Client: What is the target, and where does the binder sit?

Consultant: It is the anti-adapter protein IraP from Enterobacterales. The site is a mostly helical, largely hydrophobic surface with some polar and charged residues.

Client: The target sequence is: MKNLIAELLIKMAEKEAESKALIAQIEALEIVTTAIIRHVDPATHHDITQHVHRAMNTPCKSVASAPNTPMLEDYVQKLLAQPRPS

The starting minibinder, 72 residues long, is: GPSQKEMIESVISINIIILEFLKKREKDPEKKKKIEKAIRIFQKFLDNGDIDPSSLEEVTDILIAVFLGDDN

Predicted structure:
């Protein structure tokens, strides 16, 4: 009985840690993707921006069941933000 | 929870759109294949609905190596 309860608590702790790790990896992905987009040539950046905006304006077709939400728009604006000129 | 899953799926979907475009612009066939691998990992997440941190880390490592890595 003790081993069963301890196993349940370990599994619960593992699920909590996985959820935190998942969020951390999403944040890492955002940082990396942002750096990539800012590193590409301006013509490629422009084309990506137009394609992403078209995909977001097309209702539920190219994005798997993901609703177009204000949170998604904010995420996309951060990714596609123009680099500051030096 | 379902709202977290939906947010993660939305993020993954946007990244797929970006990666498809970067793949088309990529001239190095080895880098192109790595971008395709990253897209397949993401598409598998969307298909299965089972997203794990190790697979996200793998995609992030691929992207760093392809786009931000050292020129060897």
């Amino acid at each position: 009985m003790k081993n069963l309860i301890a196993e349940l608590l370990i599994k619960m702790a593992e699920k909590e840690a996985e959820s935190k790790a998942l969020i951390a990896q999403i944040e890492a992905l955002e940082i990396v993707t942002t750096a990539i987009i800012r590193h590409v040539d301006p013509a490629t950046h422009h084309d990506i921006t137009q394609h992403v905006h078209r995909a977001m304006n097309t209702p539920c077709k190219s994005v798997a069941s993901a609703p177009n939400t204000p949170m998604l728009e904010d995420y996309v604006q951060k990714l596609l933000a123009q680099p500051r000129p030096s | 929870g379902p709202s977290q899953k939906e947010m993660i799926e939305s993020v993954i979907s946007i990244n797929i759109i970006i990666l498809e475009f970067l793949k088309k612009r990529e001239k190095d066939p080895e880098k192109k294949k790595k971008i395709e691998k990253a897209i397949r990992i993401f598409q598998k997440f969307l298909d299965n609905g089972d997203i794990d941190p190790s697979s996200l880390e793998e995609v992030t490592d691929i992207l760093i190596a392809v786009f931000l890595g050292d020129d060897n």

How does each round work?

Consultant: It applies mutations to the best binder so far, the baseline, and compares the two. All structures and binding effects here are computed, and would take experiments to confirm.

Client: Might the M7F and S10G variant be expected to bind more poorly?

Consultant: No; it should bind better, and becomes the baseline. In binder helix 1, M7 meets only target M71, while F7 also reaches target L72 and Y75. G10 keeps little of serine's contact with L72. The ring plausibly covers this hydrophobic patch better, but neither mutation is tested alone.

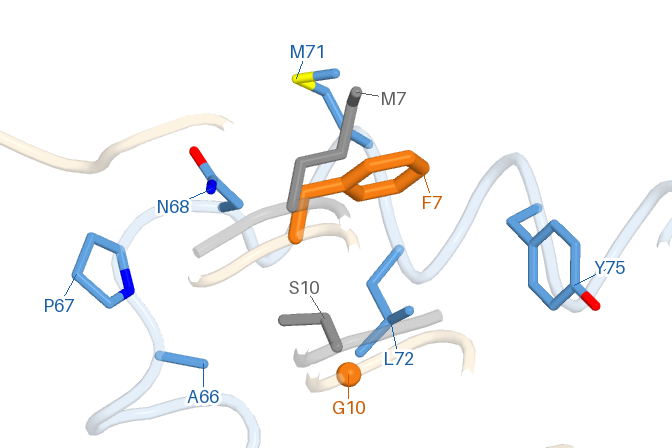
M7F and S10G, old side chains gray and new orange, with target residues including M71, L72 and Y75 in blue. These views use one predicted model apiece and draw its polar contacts as dashes; the text follows the consensus of the predictions, so the two can differ.

Client: Is L56I bad news for binding?

Consultant: Neither good nor bad, as predicted, so the baseline stays. This helix 3 residue keeps target Q25 and I26 and trades target L22 for L29, apparently an even exchange.

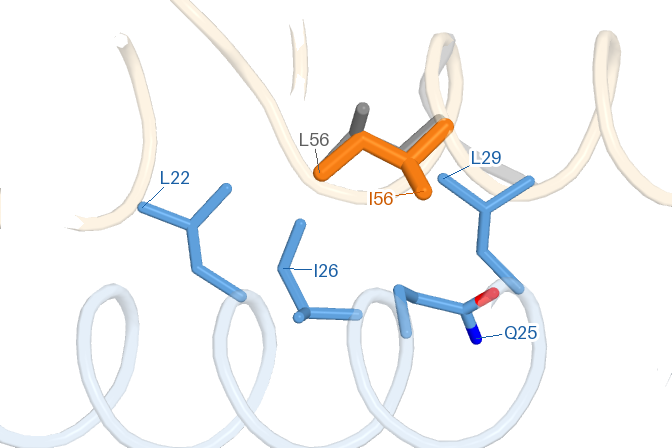
L56I beside target L22, Q25, I26 and L29.

Client: Do L56K and E57Q undermine what the baseline does well?

Consultant: Yes, predicted binding is far worse. K56 keeps target Q25 but loses target L22 and I26, and Q57 lets go of Q25. A charge probably suits that hydrophobic patch poorly, though both mutations may contribute.

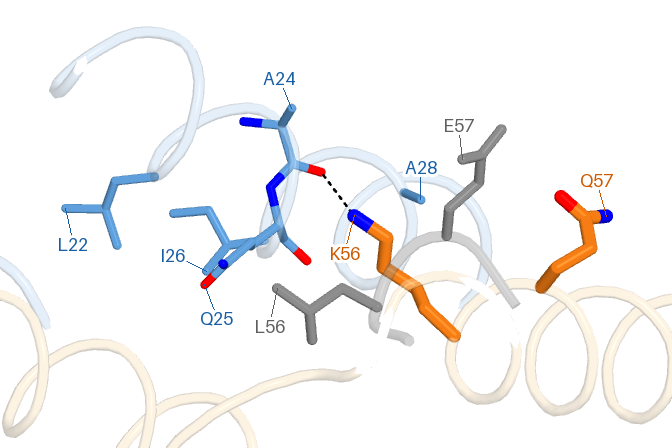
L56K and E57Q near target L22, Q25 and I26.

Client: Is binding worse or better with I51D and P53K?

Consultant: Neither; it is modelled as about unchanged, and they are not kept. D51 gives up only a glancing contact with target L22. K53 rests against target A21 and L22 as proline does, perhaps through its hydrocarbon stem.

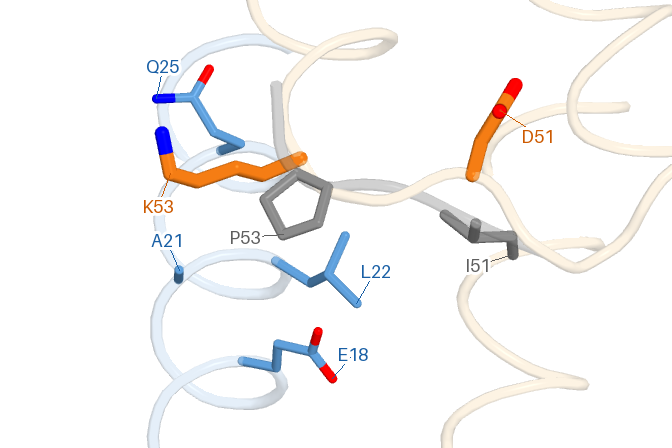
I51D and P53K near target A21 and L22.

Client: Might the L22Q variant bind more poorly?

Consultant: Yes, poorer binding is expected. The binder's L22 lies against target I48, whereas glutamine finds no lasting partner, and binder N15 loses its hydrogen bond to target Y75. A polar amide seems a poor replacement in this nonpolar contact.

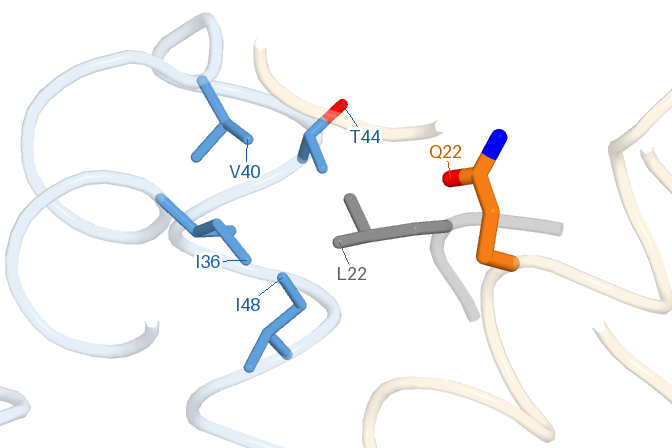
L22Q near target I36, V40, T44 and I48.

Client: Is E57T bad news?

Consultant: No, the prediction is neutral, and the baseline stands. Threonine hydrogen bonds to target Q25 where glutamate simply leans on it, so a new hydrogen bond need not bring a gain.

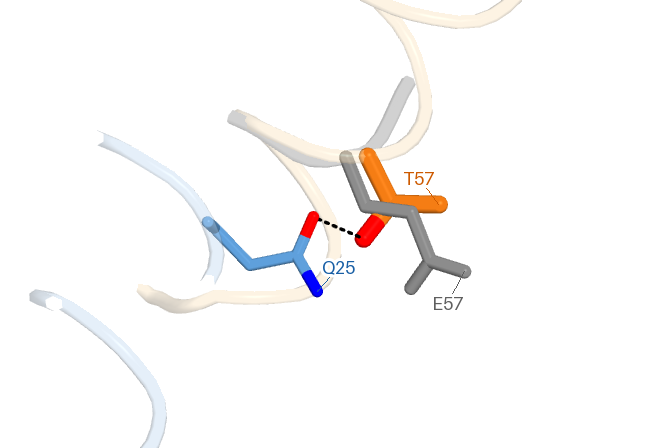
E57T beside target Q25.

Client: Do P2L and V11I undermine the baseline?

Consultant: Yes, they weaken predicted binding. L2 picks up target T69, and I11 keeps valine's partners, target I26 and Y75. However, binder F7 loses target Y75 and binder L56 loses target L22. Those losses may outweigh the gains, but neither mutation can be singled out.

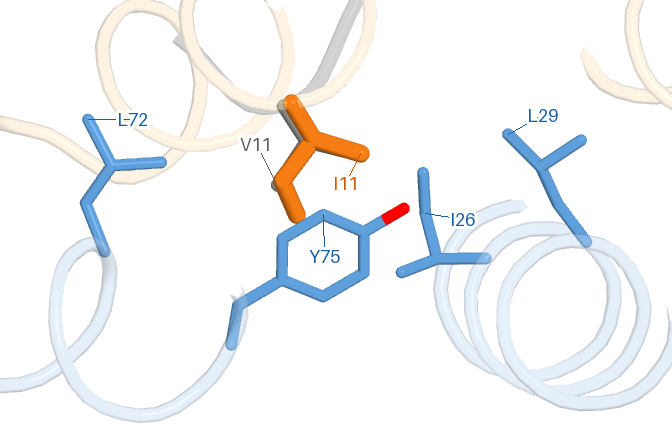
V11I among target I26, L29, L72 and Y75.

Client: Is binding worse or better with V11I, N15H, F45I and L56I?

Consultant: Better, by prediction, and all four enter the baseline. H15 keeps asparagine's hydrogen bond to target T33, loses the one to Y75, and nestles against target L29, T33 and Y75. I11 drops target I26, I56 shifts from target L22 to L29, and position 45 stays off the interface. A ring that both packs and hydrogen bonds may suit this mixed surface, but its share is not isolated.

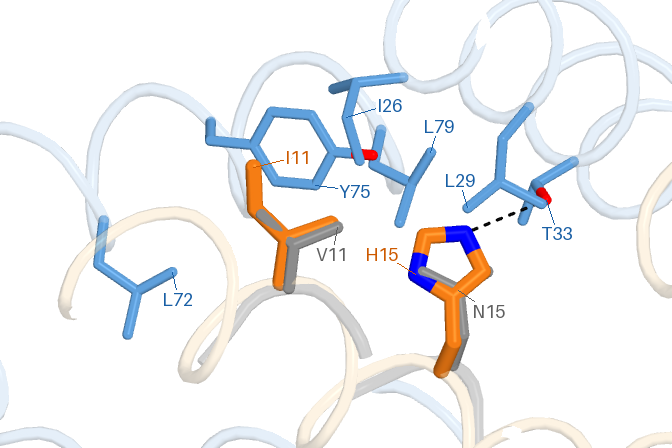
N15H and V11I near target I26, L29, T33 and Y75.

Client: Might a variant with Q4E, I51R, T60W and I64W bind more poorly?

Consultant: Yes, poorer binding is expected. Both tryptophans keep target V32, and W60 adds target A28, L29 and a hydrogen bond to Q25. E4 still only grazes the target, R51 keeps target L22, and binder I17 loses target V63. The contacts don't readily explain the decline.

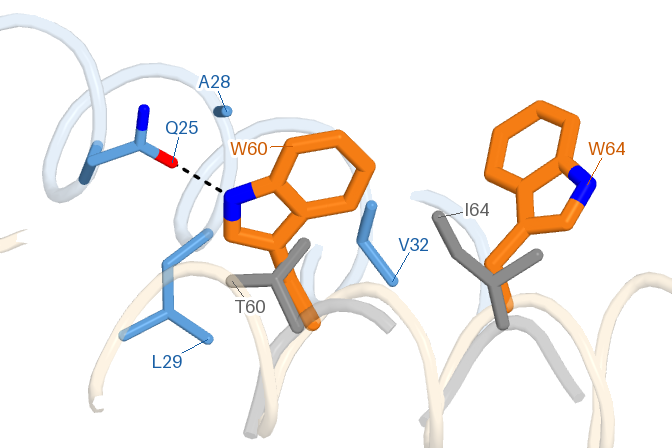
T60W and I64W beside target Q25, A28, L29 and V32.

Client: Are I8V and I51P bad news?

Consultant: Neither good nor bad in the model, so they are left out. The smaller V8 still reaches target L22 and I26, while P51 loosens its hold on L22. A new hydrogen bond from binder Q4 to target S19 may compensate.

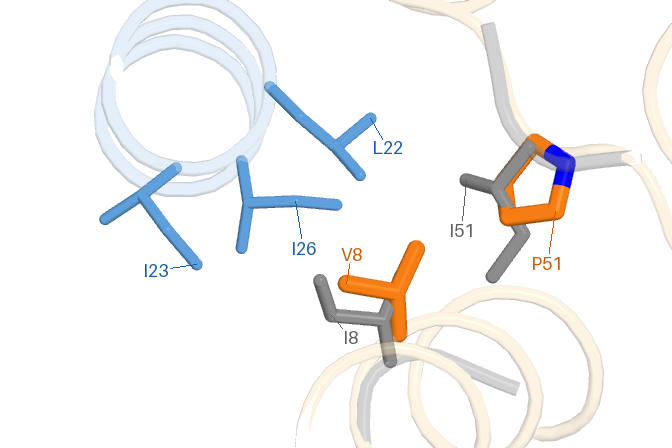
I8V and I51P near target L22, I23 and I26.

Client: Do S13L and F42I undermine the baseline?

Consultant: Yes, computed binding is worse. Binder S13 touches target V63 and A64 and hydrogen bonds to the V63 backbone. Leucine's side chain cannot make that bond and merely brushes target A66. I42 also loses phenylalanine's contact with target L29. Either loss could be responsible.

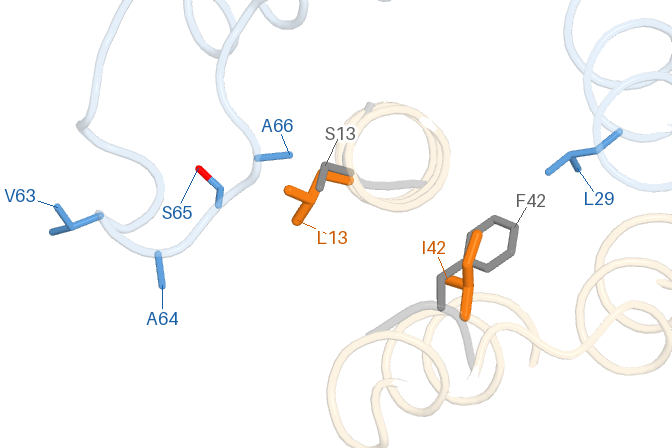
S13L and F42I with target L29, V63, A64 and A66.

Client: Is binding worse or better with I64V?

Consultant: Neither; it should be similar, and I64 stays. Valine still meets target V32, so the extra carbon appears dispensable.

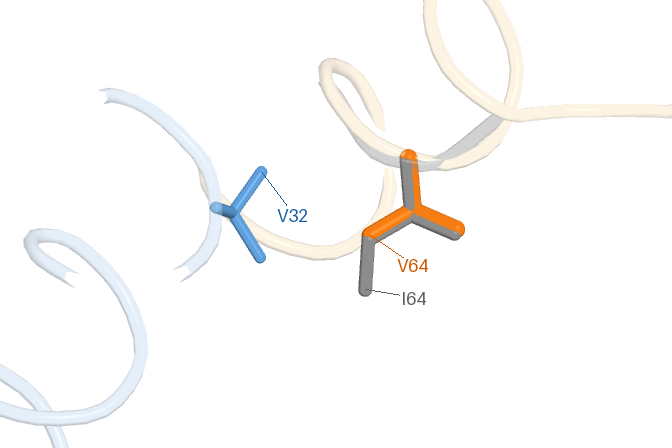
I64V beside target V32.

Client: Might I8M be expected to weaken binding?

Consultant: No; predicted binding is similar, and the baseline holds. Flexible, nonpolar methionine covers target L22 and I26 as isoleucine does.

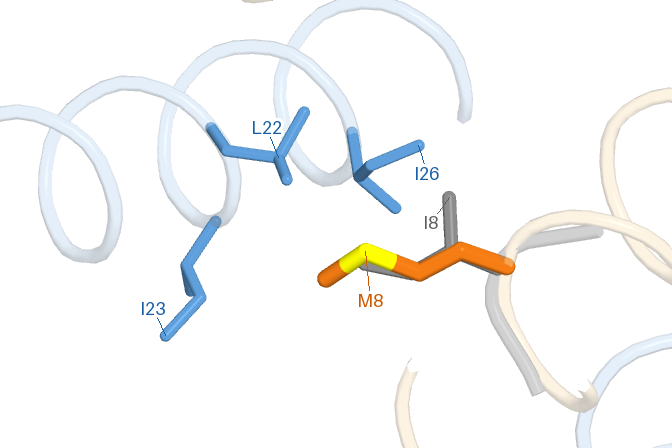
I8M near target L22, I23 and I26.

Client: Is I8T bad news?

Consultant: No, it is computed to make little difference, and is not adopted. Threonine loses target L22 but retains I26, suggesting this position tolerates a smaller, partly polar residue.

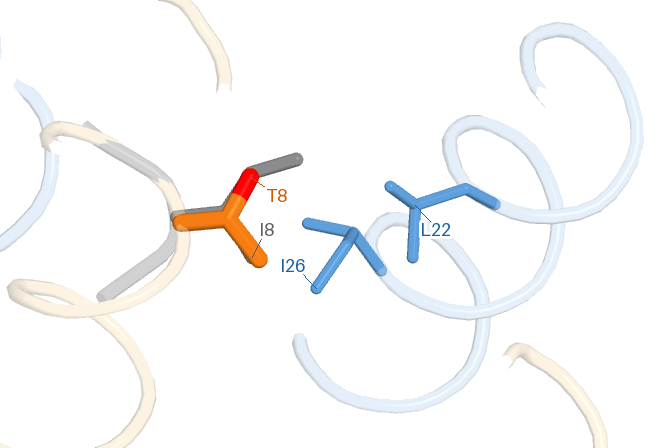
I8T beside target L22 and I26.

Client: Does F7H undermine the baseline?

Consultant: No, it is predicted to keep pace, so F7 remains. Histidine holds target M71 and L72 but loses Y75, which suggests that contact is not essential here.

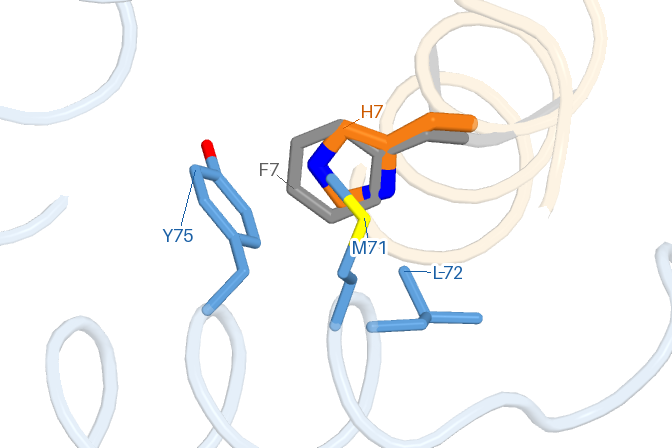
F7H beside target M71, L72 and Y75.

Client: Is binding worse or better with F21V?

Consultant: Better, according to the prediction, and it joins the baseline. Valine meets the same target residues as phenylalanine, D47, I48 and H51, while binder R25 gains target A43. A smaller side chain may let the helices settle together, though the contacts alone don't establish that.

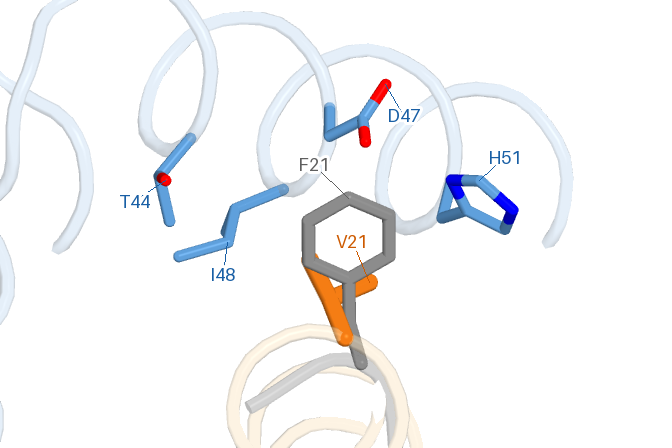
F21V near target T44, D47, I48 and H51.

Client: Might the I51L and E57K variant bind more poorly?

Consultant: No; similar binding is expected, and neither is kept. L51 retains target L22, and K57 retains target Q25. That glutamine is uncharged, which may be why a charge reversal is tolerated.

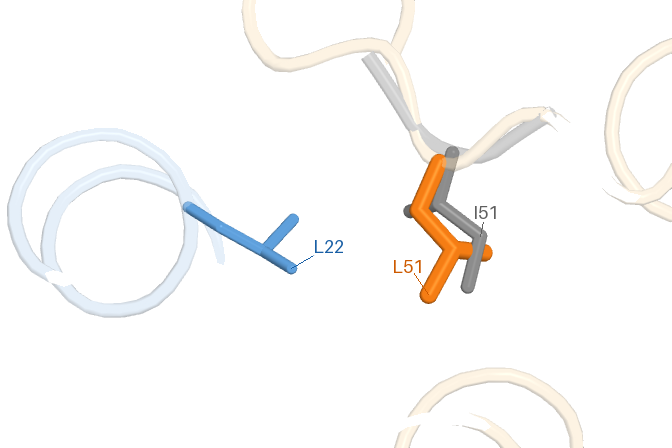
I51L beside target L22.

Client: Are P2R, L22Q, I56A and E57S bad news?

Consultant: Yes, very bad news for predicted binding. In the baseline, P2 meets target T69, L22 meets target I48, I56 meets target Q25, I26 and L29, and E57 meets Q25. The variant cannot be placed reliably, so its contacts are unknown. L22Q is unfavorable alone, and shortening I56 may remove more hydrophobic support.

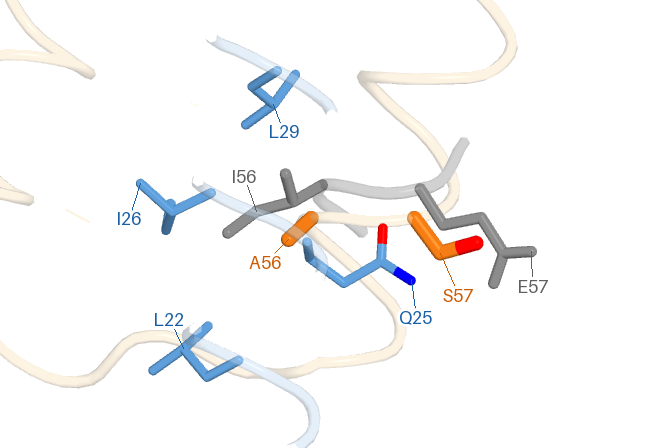
I56A and E57S with target L22, Q25, I26 and L29.

Client: Which design is best overall?

Consultant: The one carrying M7F, S10G, V11I, N15H, F21V, F45I and L56I. It is predicted to bind far better than the start, with a confidently modelled interface.

Its sequence is: GPSQKEFIEGIISIHIIILEVLKKREKDPEKKKKIEKAIRIFQKILDNGDIDPSSIEEVTDILIAVFLGDDN

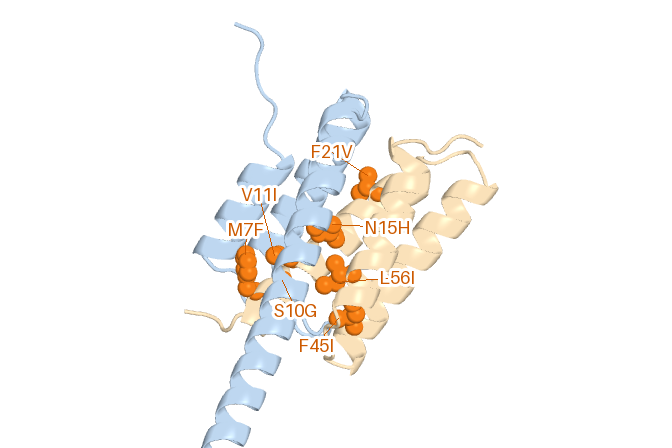
The final complex, target pale blue and binder pale orange, with side chains that differ from the start as orange spheres.

Client: What does this target want from a binder?

Consultant: The predictions favor a mostly hydrophobic face built from binder helices 1 and 3. On helix 1, that means a ring at 7 against target M71 and L72, aliphatic residues at 11, 14, 17 and 18, valine over phenylalanine at 21, and leucine at 22 against target I48. Polar contacts complete it: H15 hydrogen bonds to target T33, and R25 forms a salt bridge with target D47. The gains involving 7 and 15 come only in combination with other mutations.

On helix 3, they favor leucine or isoleucine at 56 against target I26, with nonpolar residues at 63, 64, 67 and 68 covering target V32, A35 and I36. Binder positions 8, 51 and 57 accept some variety.

They argue against glutamine at binder position 22. Less certainly, because these mutations come in groups, they also disfavor lysine or alanine at 56, paired tryptophans at 60 and 64, and giving up S13 and F42 together.